Engineer: The target is a MarR family transcriptional regulatory protein.

Target sequence: MTKLRTANLLGALAGAVVERLEARLKSHPNQTGSAAAALNLIALYEGCSNVALSQALRLSHPATVRLVDKLEATGLVENRQGNDRRAVALYLMPAGRERMRAVLEERCLTLDAIIDVLSPDQRQQLDGIAETLLRVFAATPLESVHICRLCDESRCPADLCPVHQQALSLLAKG

Starting binder: HLTIKEYFAIKRAENIVILKQLIEYHKDDPDNKKQFEEILFWVENIDASKFTDRRLVRITIIVMAIIQLMTNK

Analyst: All structures and outcomes here are model predictions, untested by experiment.

Engineer: With the starting binder as the reference, what does R54L do?

Analyst: Predicted affinity decreases sharply, so the reference stays. In the binder's third helix, R54 forms a salt bridge with target E153 and hydrogen bonds to the backbone of E153 and C156. Leucine keeps only the packing against target A158 and H164. I infer that this acidic spot suits a positive, polar side chain better than a hydrocarbon.

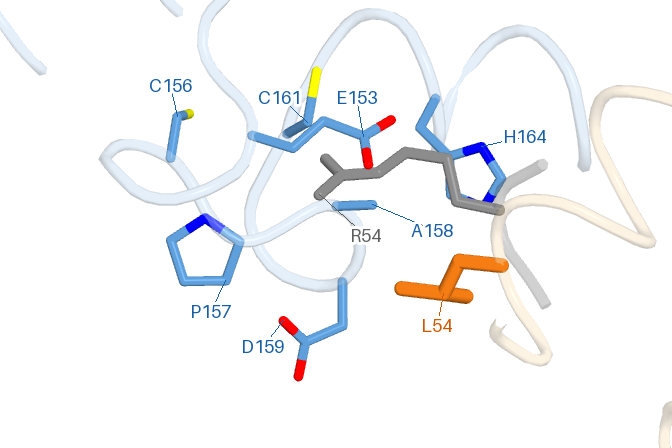
R54L, with the old side chain gray, the new one orange, and target residues including E153, C156 and H164 blue. Dashes in these pictures mark polar contacts in a single prediction; the text follows the consensus of the predictions, so the two can differ.

Engineer: What about E37I, in the second helix?

Analyst: It ranks about the same and is not kept. The salt bridge to target R86 disappears, and isoleucine only grazes target D84. That bridge apparently adds little, perhaps because water competes for both charges.

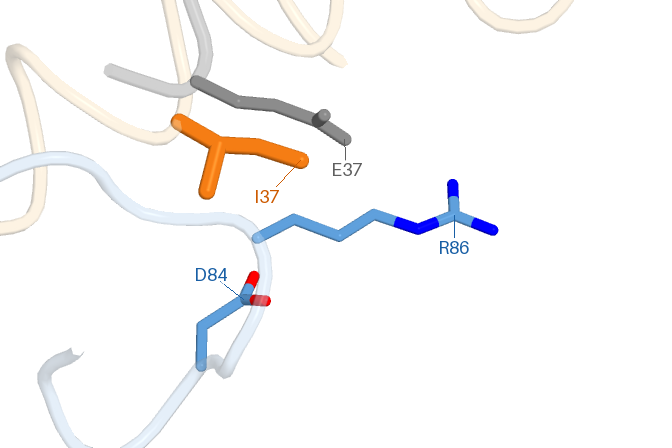
E37I with target D84 and R86.

Engineer: And I4Y together with V57W?

Analyst: Predicted binding is weaker, so both are dropped. In the first helix, tyrosine loses I4's faint contact with target L168. In the third, tryptophan keeps valine's contacts with target H164 and L168 and adds L171. However, binder R58 loses its salt bridge to target E153, and binder I61 leaves target L142 and V145. The bulky ring may displace its neighbours, though neither change is isolated.

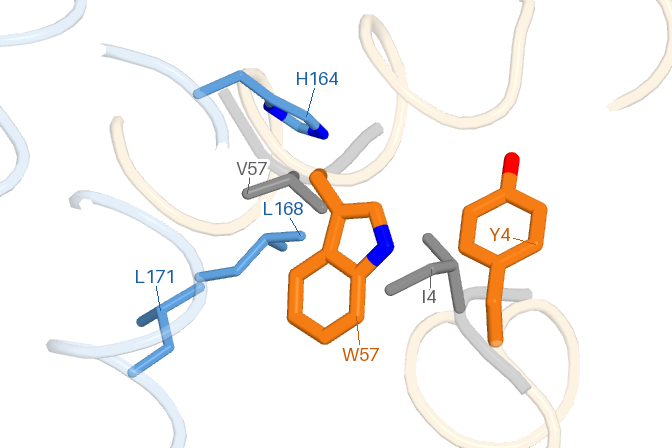
V57W and I4Y with target H164, L168 and L171.

Engineer: How does the mutant with E38D and R58N fare?

Analyst: Predicted affinity increases, making it the reference. In the second helix, the shorter aspartate still rests against target V88 and adds a hydrogen bond to its backbone. In the third, asparagine gives up arginine's contact with target C148 and salt bridge to E153, but stays against Y45 and V145 and hydrogen bonds to Y45. Binder W42 and I62 also meet that tyrosine, while binder K34 bonds to the backbone of target R86. Shorter side chains may let the helices settle closer, but either change could be responsible.

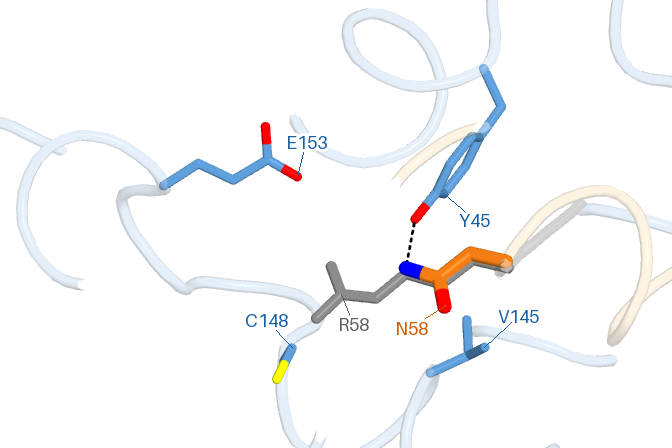
R58N with target Y45, V145, C148 and E153.

Engineer: What happens with I61W, in the third helix?

Analyst: This mutant is less likely to bind, by the model, so I61 stays. Isoleucine sits among target P141, L142, V145 and L171. Tryptophan reaches target T140, A167 and L170 but leaves L142 and V145, and binder V57 loses target L168. The ring seems too large to sit where isoleucine does.

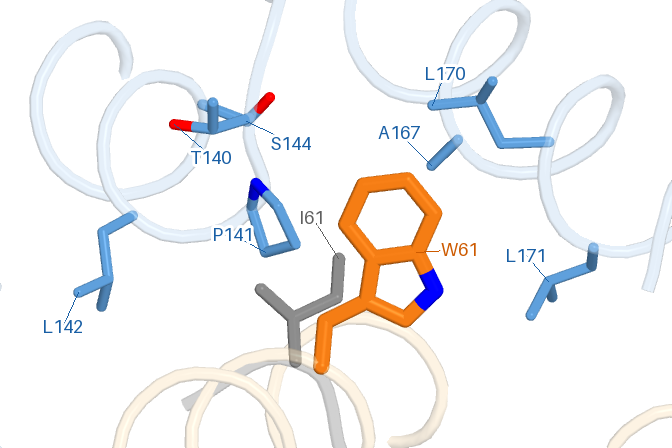
I61W with target residues including P141, L142, A167 and L171.

Engineer: And A65L, one turn along?

Analyst: It ranks worse and is set aside. Alanine touches target L142, and leucine adds P141. Meanwhile, binder I61 loses target L142 and binder Q35 loses target V51, which suggests that extra bulk disturbs the existing fit.

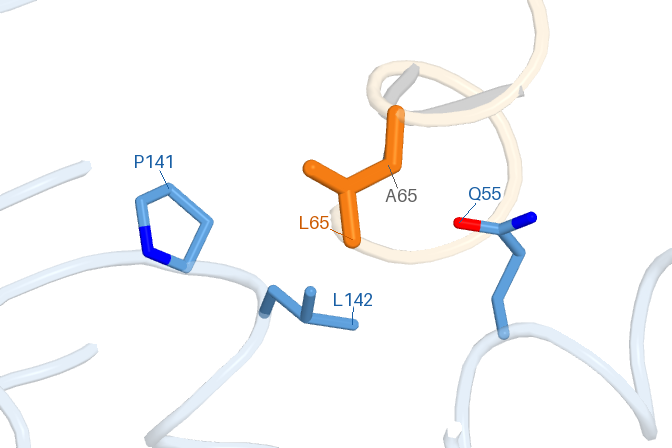
A65L with target Q55, P141 and L142.

Engineer: What comes of pairing F51N with L69E?

Analyst: Predicted affinity is essentially unchanged, and neither is kept. Binder F51, in a loop, lies against target Y45, whereas asparagine only brushes target L44. In the third helix, glutamate turns a marginal contact with target Q55 into a hydrogen bond. The effects could cancel, or both could be small.

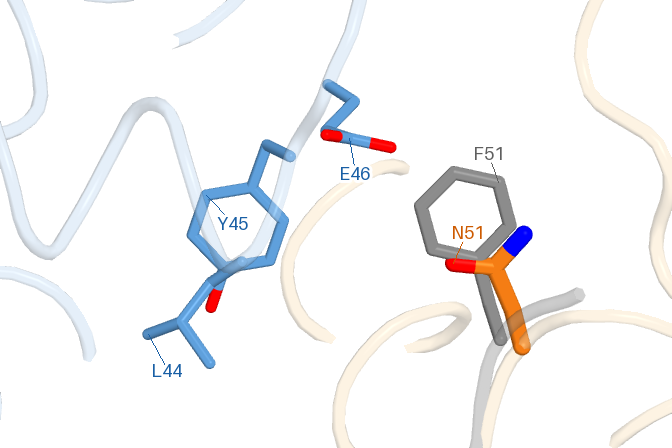
F51N with target L44, Y45 and E46.

Engineer: How about F41N, in the second helix?

Analyst: It ranks level with the reference, which stands. Phenylalanine lies against target G82 and A87, while asparagine finds no lasting partner. The ring's packing on this target loop appears dispensable.

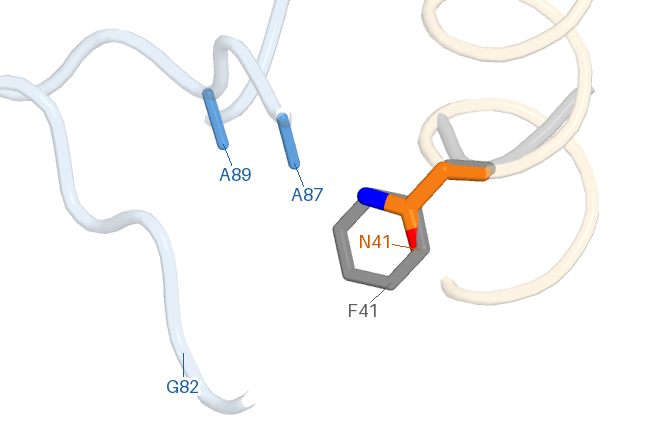
F41N with target G82, A87 and A89.

Engineer: What does I66V do in the third helix?

Analyst: Predicted binding is stronger, and this becomes the reference. Isoleucine contacts target V51, A52 and Q55, and valine keeps only V51. Binder D38 gains target A87, while binder I39 eases away from target V51. Removing one carbon may relieve crowding, but the contacts alone don't explain the gain.

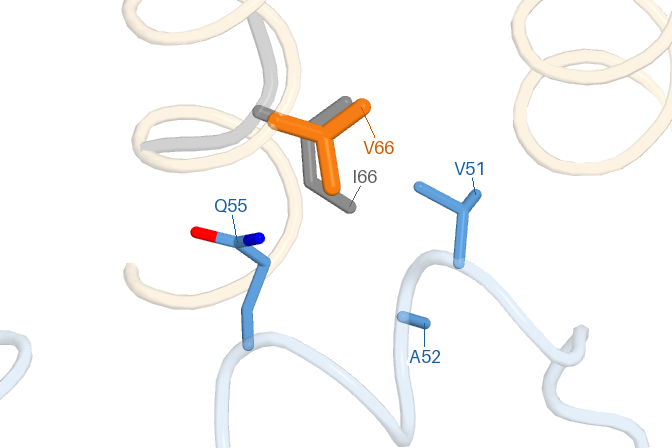
I66V with target V51, A52 and Q55.

Engineer: And L69E by itself?

Analyst: Predicted binding holds steady, so L69 remains. Glutamate again replaces a glancing contact with a hydrogen bond to target Q55. The bond may only repay the cost of shedding water.

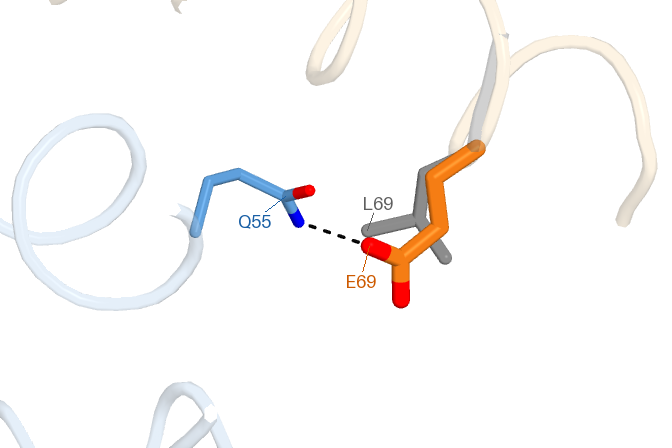
L69E with target Q55.

Engineer: What about F41D?

Analyst: The mutant is about as likely to bind, by the model, and is not adopted. In this reference, phenylalanine touches target Q81 and A87. Aspartate keeps A87, meets target G82 and N83, and hydrogen bonds to the backbone of N83 and D84. Trading ring packing for polar bonds seems an even exchange.

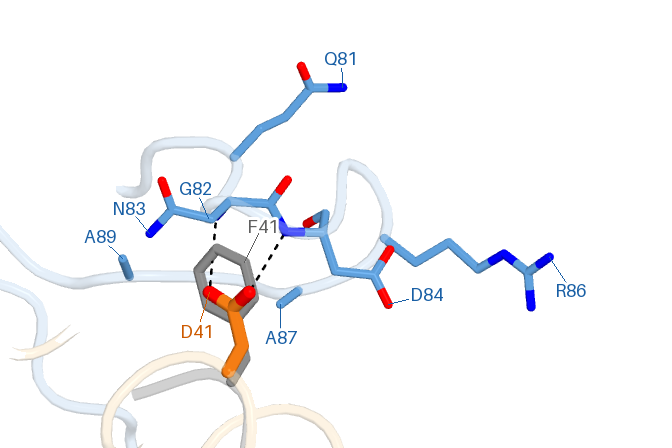
F41D with target residues including Q81, N83, D84 and A87.

Engineer: How do I39V and R54K do together?

Analyst: They rank about the same, leaving the reference in place. In the second helix, valine, like isoleucine, only skims target S49 and V51. Lysine stays against target A158 and H164 but loses arginine's salt bridge to E153 and hydrogen bond to C156. Set beside R54L, this suggests that positive charge matters more than those exact bonds, although the paired change leaves some doubt.

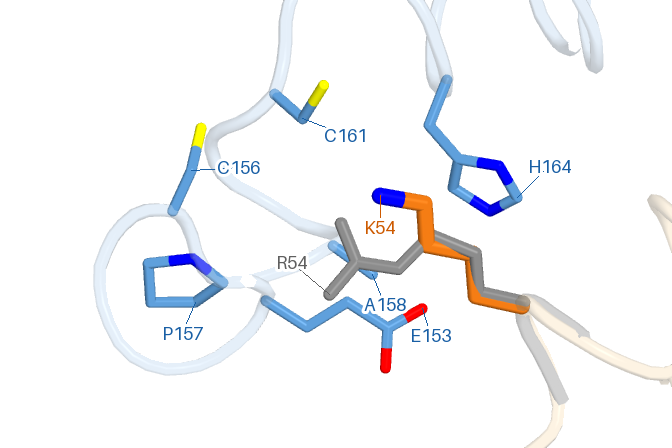
R54K with target residues including E153, C156, A158 and H164.

Engineer: And I39E?

Analyst: It is expected to be a stronger binder and becomes the reference. Isoleucine's faint contacts with target S49, V51 and A52 give way to a hydrogen bond with S49. A carboxylate probably suits that hydroxyl better than a loosely packed hydrocarbon does.

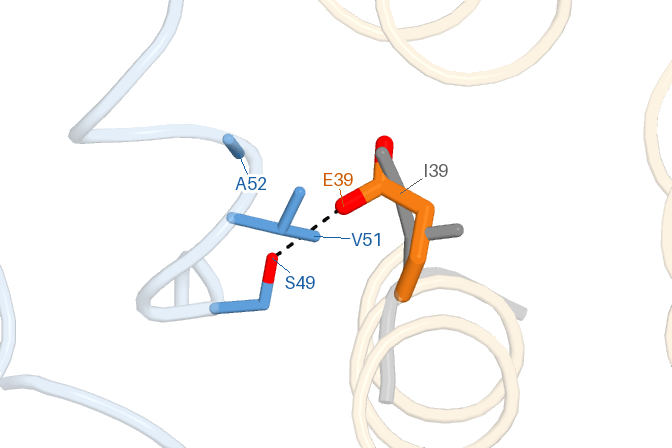
I39E with target S49, V51 and A52.

Engineer: What does F51S do?

Analyst: Predicted affinity decreases, so F51 is retained. The binder's ring rests on target Y45, while serine makes no stable contact. Lost aromatic packing is a plausible cause, yet the F51N and L69E mutant tolerates that loss in an earlier reference. The contacts don't settle why they differ.

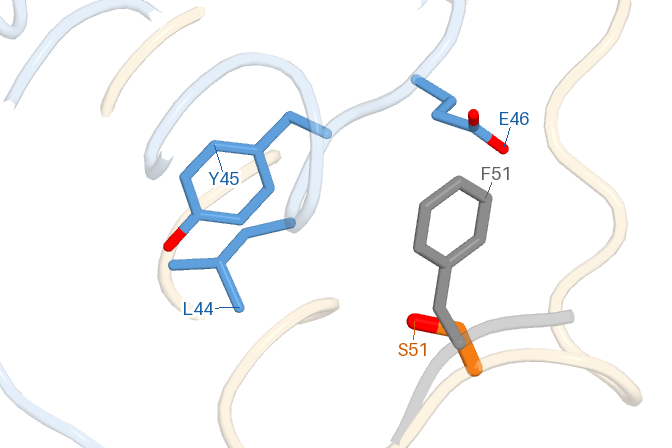
F51S with target L44, Y45 and E46.

Engineer: What about E39N with I62V?

Analyst: Predicted binding is much weaker, and both are discarded. Asparagine preserves the hydrogen bond to target S49 and adds contact with V51. In the third helix, valine touches target Y45, A52 and V145, just as isoleucine does. These contacts don't account for the drop. Lost charge at binder position 39, looser filling at 62, or both could contribute.

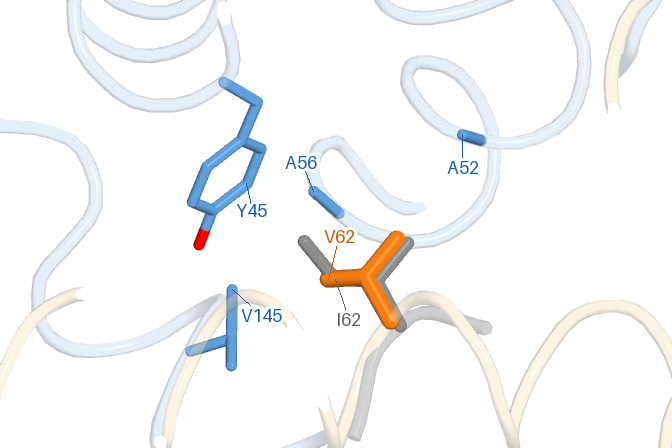
I62V with target Y45, A52, A56 and V145.

Engineer: And F41H?

Analyst: Predicted affinity is about the same, so the reference stands. Histidine lies against target A87 as phenylalanine does, consistent with a tolerant position.

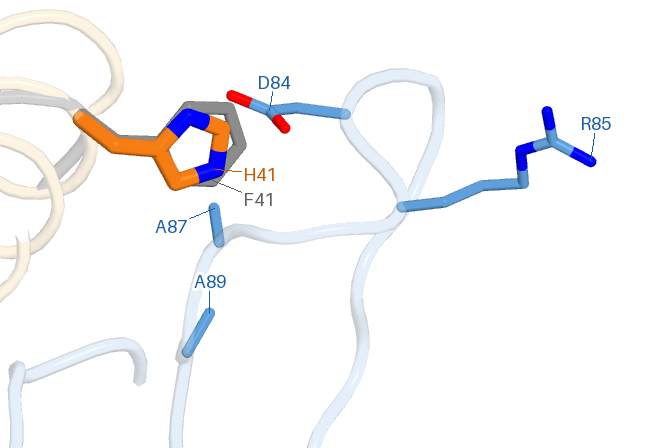
F41H with target D84, R85, A87 and A89.

Engineer: Which design ranks best overall?

Analyst: The one carrying E38D, I39E, R58N and I66V. It ranks far better than the start, and its interface is predicted with confidence.

Final binder: HLTIKEYFAIKRAENIVILKQLIEYHKDDPDNKKQFEDELFWVENIDASKFTDRRLVNITIIVMAVIQLMTNK

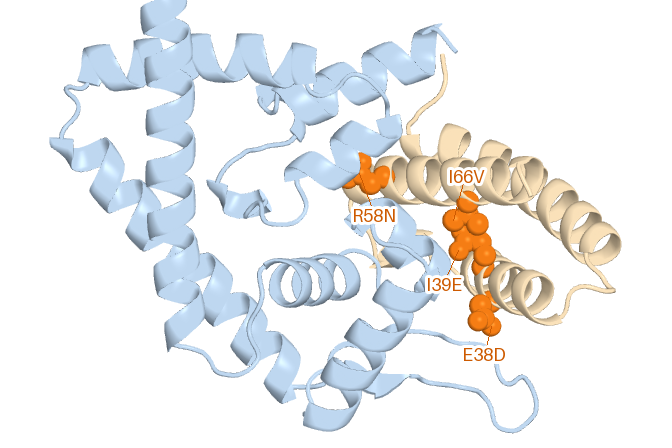
The whole final complex, with the target pale blue, the binder pale orange, and side chains that differ from the start as orange spheres.

Engineer: What does this target want from a binder?

Analyst: The predictions favor a hydrophobic core on the second and third helices, with polar partners around it. Binder W42, F51, I59 and I62 gather around target Y45, while binder V57, I61 and A65 cover the patch containing target L142, V145, L168 and L171. Support for W42 and I59 comes from contacts alone, as it does for binder R55, which pairs with target E153.

Among the binder's polar positions, the favored choices are a positive side chain at 54 near target E153 and glutamate at 39 facing target S49. The short D38 and N58, supported only as a pair, bond to the target's V88 backbone and Y45, respectively. For packing, the model prefers modest sizes: isoleucine at 61, alanine at 65 and valine at 66.

The predictions argue against leucine at 54, extra bulk at 61 or 65, serine at 51, I4Y with V57W, and E39N with I62V. Binder positions 37, 41 and 69 tolerate the changes tried, and added hydrogen bonds at 41 or 69 bring no predicted gain.